Mutating a nanobody against a hemerythrin-like protein

The target was a hemerythrin-like domain-containing protein from Nitrososphaerota.

Target sequence: MSATEILREDHLHVKRLEHIIIKCYEALYREEDVPFSDIEKITMIITEFLDAIHHAREENSYFPCVGPSGDFEADVRKFLIEHEFGRKIAVQITHHLGKWKSGEEDREPVARFLRTYAIYLMDHLSKEDKFFDEAEKALDPAEEKEMSDYFLAAKAAAQRVDELVKEIDDLETRNWYRAEH

Starting nanobody, numbered sequentially rather than by an antibody scheme: QVQLVESGGGLVQAGGSLRLSCAASGRTFSIYIMGWFRQAPGKEREFVAAIFWSSGATYYADSVKGRFTISRDNAKNTVYLQMNSLKPEDTAVYYCAALAAGGILESGGGFAAYWGQGTQVTVSS

All structures and binding effects described here were predicted by computer, and none was measured.

The first variant combined the binder mutations p.Ile33Thr and p.Ser55Ala. Ile33, in CDR1, lay against target Ala52, while Ser55, in CDR2, hydrogen-bonded to target Glu48 and Arg160. With these mutations, the binder was predicted to hold the target far less firmly. No reliable binding position emerged. Losing the serine hydroxyl or making a greasy contact more polar could each have been responsible.

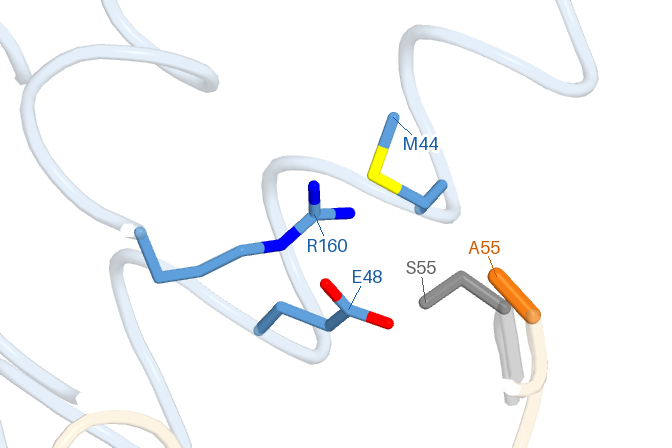
Binder p.Ser55Ala overlaid on the earlier pose near target Met44, Glu48 and Arg160, with the old side chain gray, the new one orange and target residues blue. Throughout, dashed lines are the polar contacts of just the one model drawn; the text counts only contacts that most of the models share.

The next variant made two CDR2 mutations in the starting design, p.Phe52Trp and p.Ser55Gln. Phe52 rested against target Glu48, Ile53 and Arg160, beside the bonds made by Ser55. Swapping in this pair was expected to leave a much weaker binder. The model could not place it with confidence, perhaps because the larger side chains crowded the space around target Glu48.

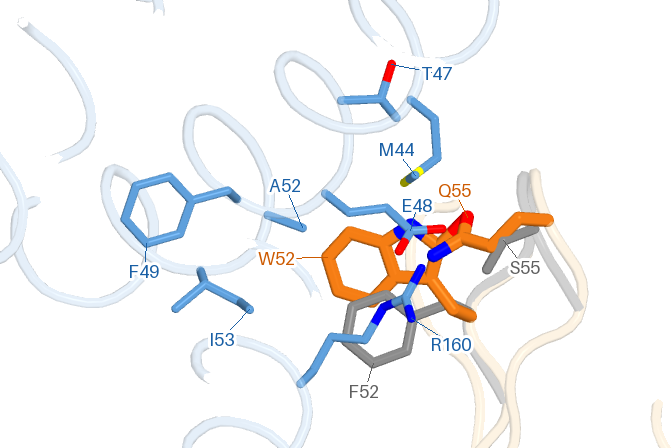
Binder p.Phe52Trp and p.Ser55Gln overlaid on the earlier pose near target Glu48, Ile53 and Arg160.

Another variant paired p.Ala57Ser in CDR2 with p.Ala101Phe in CDR3. These alanines touched target Arg160 and Arg87, respectively. The computed result was a large loss of binding relative to the starting design. The complex became too uncertain to read, although a phenyl ring might well struggle to fit where a methyl group had been.

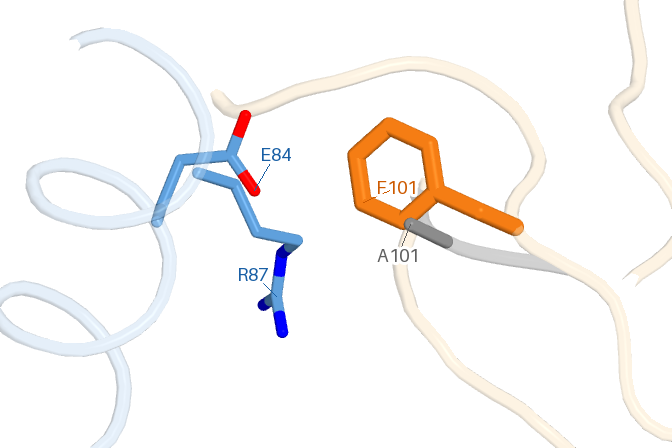
Binder p.Ala101Phe with target Glu84 and Arg87.

Then came p.Tyr32Arg in CDR1 and p.Tyr59Pro in CDR2. Tyr32 contacted target Thr47, Asp51 and Ala52. Tyr59 lay along target Ala156, Gln159, Arg160 and Glu163, hydrogen-bonding to the last two. When these mutations were applied, predicted binding weakened sharply, and no dependable pose remained. Proline lacks the ring and hydroxyl of tyrosine and can distort a strand, but the arginine may also have contributed.

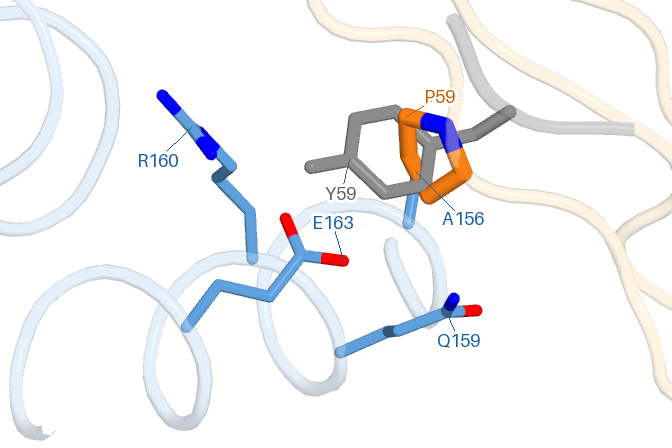
Binder p.Tyr59Pro with target Ala156, Gln159, Arg160 and Glu163.

The following variant carried p.Ser54Arg in CDR2 and p.Phe111Asn in CDR3. Ser54 hydrogen-bonded to target Glu48. Phe111 covered target Asp51, Ala52, His55, Ala56 and Arg87, and its backbone bonded to Glu59. With this pair, the modelled binder held the target far more firmly, and it became the best design so far.

Arg54 reached along the target helix, touching Thr43, Met44 and Glu48 and hydrogen-bonding to Thr43, Thr47 and the backbone of Glu40. Asn111 kept the Glu59 bond and added one to the backbone of target Asp51, while binder Ile33 and Ala101 lost their contacts. A long, positive side chain plausibly suited this acidic stretch, though either mutation could have driven the gain.

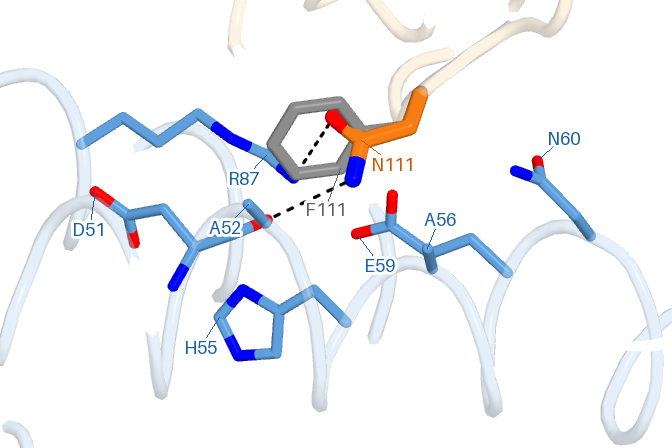
Binder p.Phe111Asn with target Asp51, His55, Ala56, Glu59 and Arg87.

On that new background, p.Ser55Ala was combined with p.Tyr59Phe. Ser55 still bonded to target Glu48 and Arg160, and Tyr59 to Glu163. Swapping them in was predicted to make a far weaker binder. The model found no convincing arrangement. Each mutation removed a hydroxyl, so the loss of hydrogen bonds to charged target residues was a likely cause.

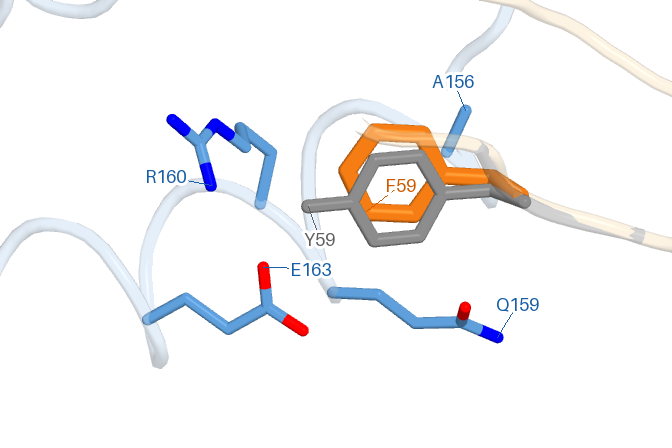
Binder p.Tyr59Phe overlaid on the earlier pose near target Ala156, Gln159, Arg160 and Glu163.

Next, p.Ser55Pro was paired with p.Ala98Val. Ser55 engaged target Glu48 through both backbone and side chain, whereas Ala98, in CDR3, had no consistent target contact. Computed binding fell far below that of the best design so far, and the pose was uncertain. Proline has neither a hydroxyl nor a backbone NH to donate, and valine could have disturbed the loop indirectly.

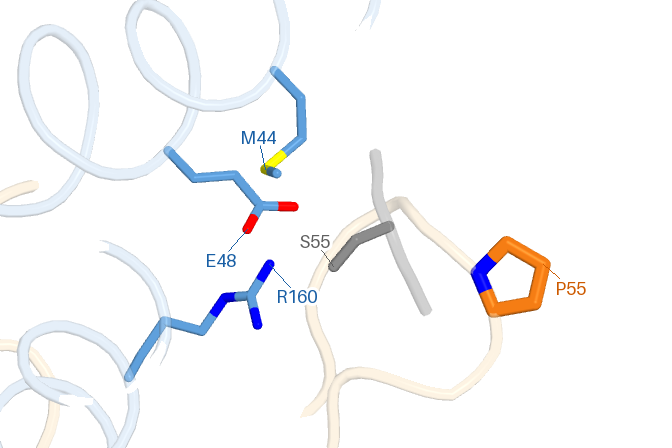
Binder p.Ser55Pro overlaid on the earlier pose near target Met44, Glu48 and Arg160.

A further variant used p.Ser55Thr and p.Tyr59Phe, again at the residues bonding to target Glu48, Arg160 and Glu163. With these applied, the hold on the target was expected to weaken greatly. No trustworthy complex formed, even though threonine retains a hydroxyl. Its extra methyl may not have fitted, or the missing tyrosine hydroxyl may have mattered.

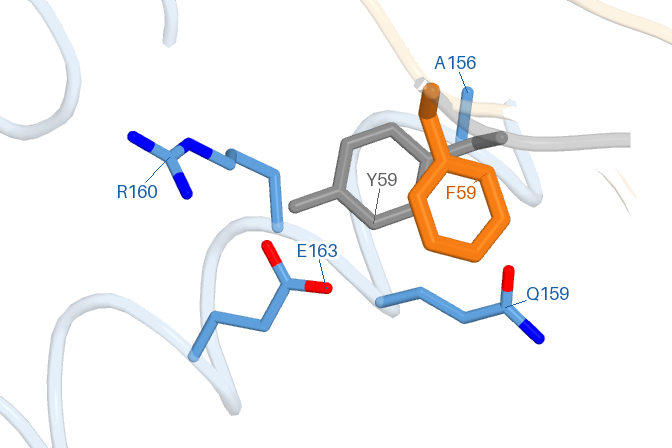
Binder p.Tyr59Phe with target Ala156, Gln159, Arg160 and Glu163.

Two hydrophobic residues then shrank, through p.Phe52Leu and p.Leu99Val. Phe52 touched target Glu48, Ile53 and Arg160, and Leu99, in CDR3, touched Ala52 and Ala56. With both mutations, the binder was predicted to grip much less firmly. Its position could not be resolved. The smaller side chains may have left gaps against the target helices.

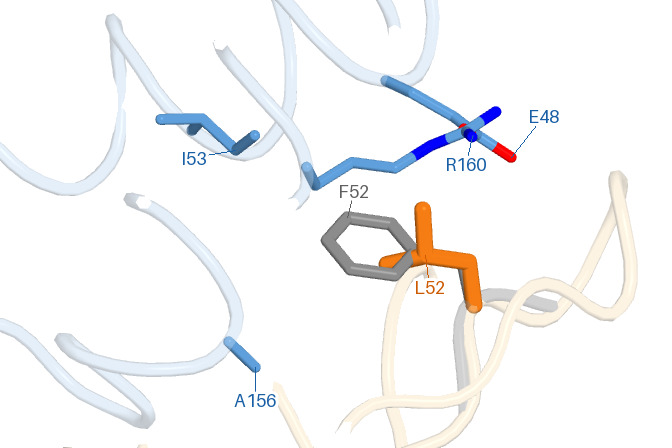
Binder p.Phe52Leu overlaid on the earlier pose near target Glu48, Ile53, Ala156 and Arg160.

The next variant altered CDR3 with p.Asn111Ala and p.Ala113Tyr. Asn111 bonded to target Asp51 and Glu59, while Ala113 made no lasting contact. Swapping in these residues gave a stronger predicted binder, which became the best design so far. Ala111 gave up the Asp51 bond but kept the backbone bond to Glu59, and Tyr113 settled against target Asn60. The asparagine side chain thus seemed dispensable, and the new ring may have usefully widened the interface.

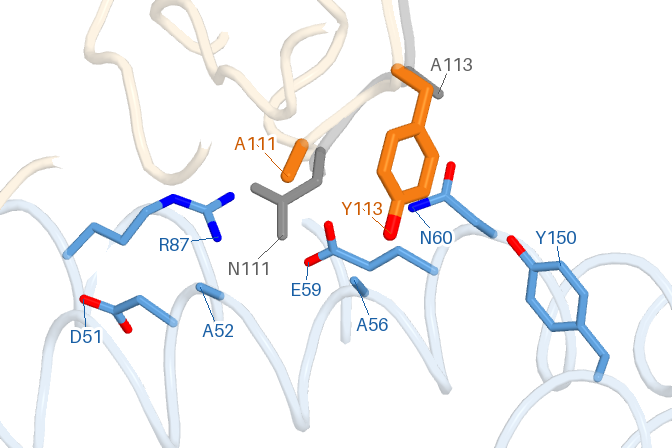
Binder p.Asn111Ala and p.Ala113Tyr with target Asp51, Glu59 and Asn60.

From there, p.Ala57Gln and p.Ala111Tyr were tried together. Ala57 touched target Arg160, and Ala111 held Glu59 through its backbone. The modelled result was a loss of binding relative to the best design so far. Gln57 still touched Arg160. Tyr111 spread over target Asp51, His55, Ala56, Glu59 and Arg87, adding hydrogen bonds to Asp51 and Arg87, and binder Ile33 regained target Ala52. These richer contacts did not explain the decline.

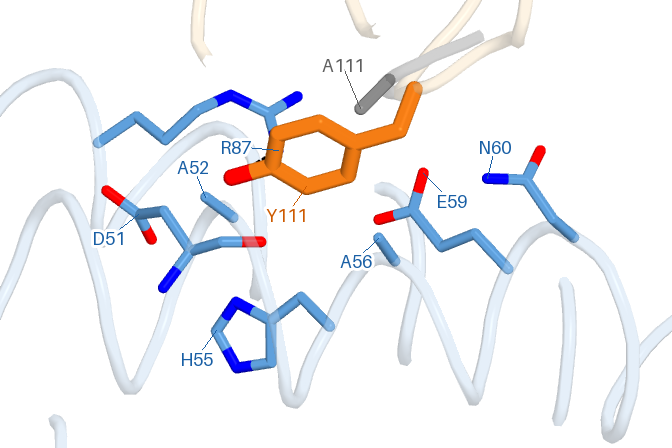
Binder p.Ala111Tyr with target Asp51, His55, Ala56, Glu59 and Arg87.

Another variant joined p.Tyr32Leu with p.Gly109Lys in CDR3. Tyr32 lay against target Thr47, Asp51 and Ala52, and the Gly109 backbone bonded to Arg87. When these were applied, predicted binding strengthened, making this the best design so far.

Leu32 kept Asp51 and Ala52 but lost Thr47, and Lys109 had no stable partner. Elsewhere, binder Ile33 and Phe52 gained contact with target Ala52, and Phe52 also reached Ala156. The gain may have come from a snugger seating of these neighbors, though neither mutation was tested alone.

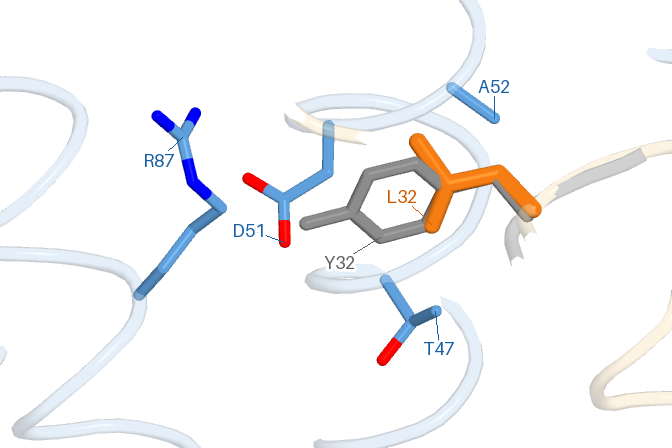
Binder p.Tyr32Leu with target Thr47, Asp51, Ala52 and Arg87.

That design next received p.Phe52Pro and p.Ala101Tyr. Phe52 now spanned target Glu48, Ala52, Ile53, Ala156 and Arg160, and Ala101 again touched Arg87. With this pair, the binder was expected to hold the target far less firmly. The model settled on no clear complex. Removing a central ring could have hollowed out the interface, while tyrosine at 101, like phenylalanine earlier, may have been too bulky.

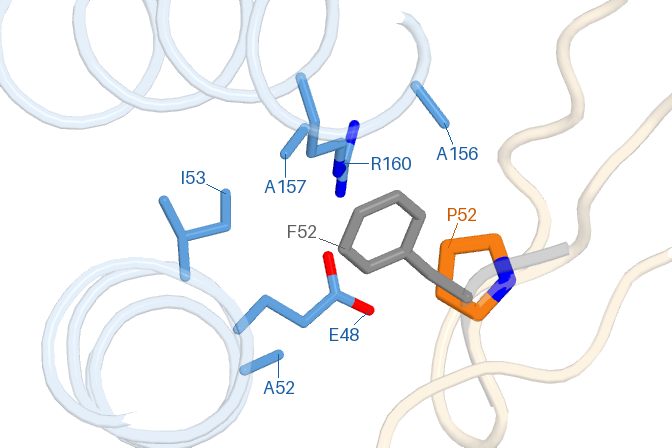
Binder p.Phe52Pro overlaid on the earlier pose near target Glu48, Ala52, Ile53, Ala156 and Arg160.

Then p.Tyr59Phe returned, alongside p.Leu105Val in CDR3. Tyr59 hydrogen-bonded to target Arg160 and Glu163. Leu105 touched target Ile81 and Glu84, with a backbone bond to the latter. Swapping in the pair left a weaker predicted binder. Phe59 kept its ring contacts but lost the hydrogen bonds, and Val105 retained only Ile81. Either loss might have outweighed a bond gained between binder Arg54 and target Thr47.

Because the pose survived Phe59 here, the earlier collapses involving it pointed toward the accompanying Ser55 mutations, although the background had since changed.

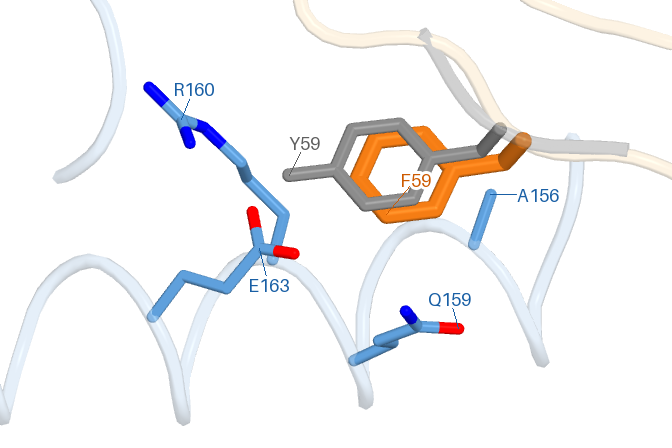
Binder p.Tyr59Phe with target Ala156, Gln159, Arg160 and Glu163.

The next pairing was p.Ser55Arg with p.Tyr59His. Both original residues bonded to target Arg160, with Ser55 also holding Glu48 and Tyr59 holding Glu163. The computed result was a large loss of binding against the best design so far, with no credible pose. Arginine may have been too large, or repelled by target Arg160, and histidine may have fallen short of the tyrosine's partners.

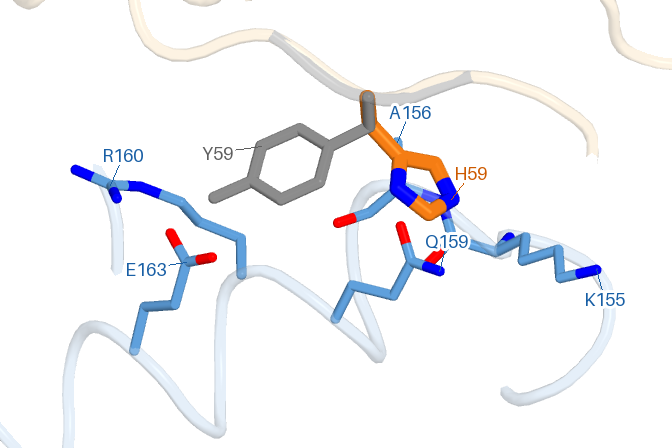
Binder p.Tyr59His overlaid on the earlier pose near target Gln159, Arg160 and Glu163.

Another variant combined p.Phe52Tyr with p.Glu106Trp in CDR3. Phe52 bridged the target's Ala52 and Ala156 helices, while Glu106 formed a salt bridge with target Lys88 and sat near the like-charged Glu84. With these applied, binding was predicted to weaken. Tyr52 kept most of its contacts but lost Ala156, and Trp106 made no persistent contact. Losing the salt bridge or unsettling the ring's fit may have cost more than was saved by relieving the repulsion.

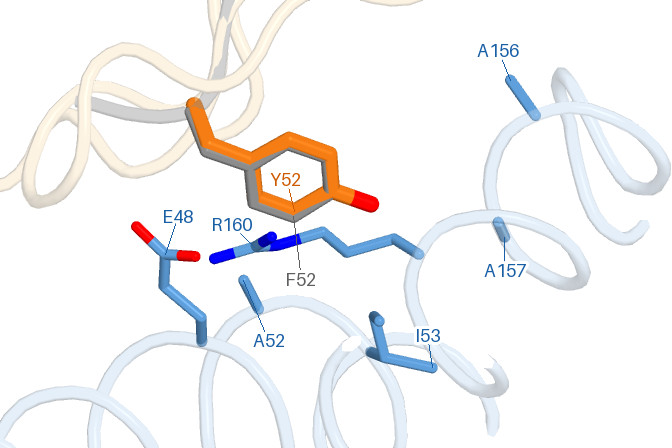
Binder p.Phe52Tyr with target Glu48, Ala52, Ile53, Ala156 and Arg160.

The best design overall carried p.Tyr32Leu, p.Ser54Arg, p.Gly109Lys, p.Phe111Ala and p.Ala113Tyr. It had a confidently modelled interface and was predicted to bind far better than the starting nanobody.

Final sequence: QVQLVESGGGLVQAGGSLRLSCAASGRTFSILIMGWFRQAPGKEREFVAAIFWRSGATYYADSVKGRFTISRDNAKNTVYLQMNSLKPEDTAVYYCAALAAGGILESGKGAAYYWGQGTQVTVSS

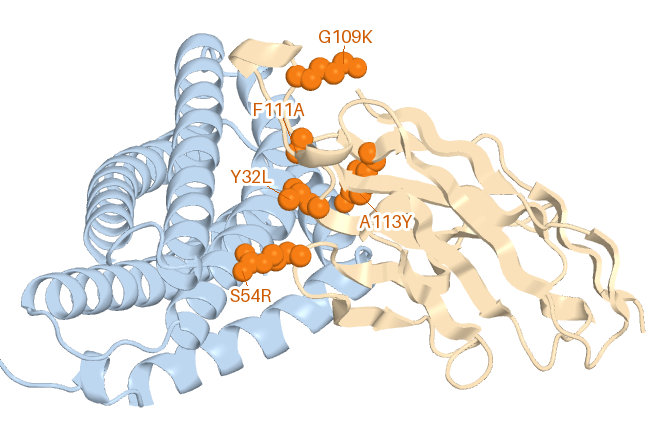
The whole final complex, with the target pale blue, the binder pale orange and side chains that differ from the start as orange spheres.

The predictions favored a binder anchored through CDR2, though every mutation came paired, so individual preferences remained inferences. They favored a small serine at 55 bonding to target Glu48 and Arg160, phenylalanine at 52 between the Ile53 and Ala156 helices, and tyrosine at 59 bonding to Arg160 and Glu163. A long, positive arginine at 54 suited the target stretch from Glu40 to Glu48.

Around that core, they favored aliphatic side chains at binder positions 32, 33 and 99 over target Ala52, and leucine at 105 against Ile81. Alanine sufficed at 111, where the backbone held target Glu59, with tyrosine at 113 against Asn60. Binder Asp62 and Glu106 supplied negative partners for target Lys155 and Lys88.

The predictions argued against replacing binder Ser55, altering the rings at 52 and 59, or putting an aromatic residue at 101. They also gave no reason to add bulk at 57 and 111 simply to gain contacts.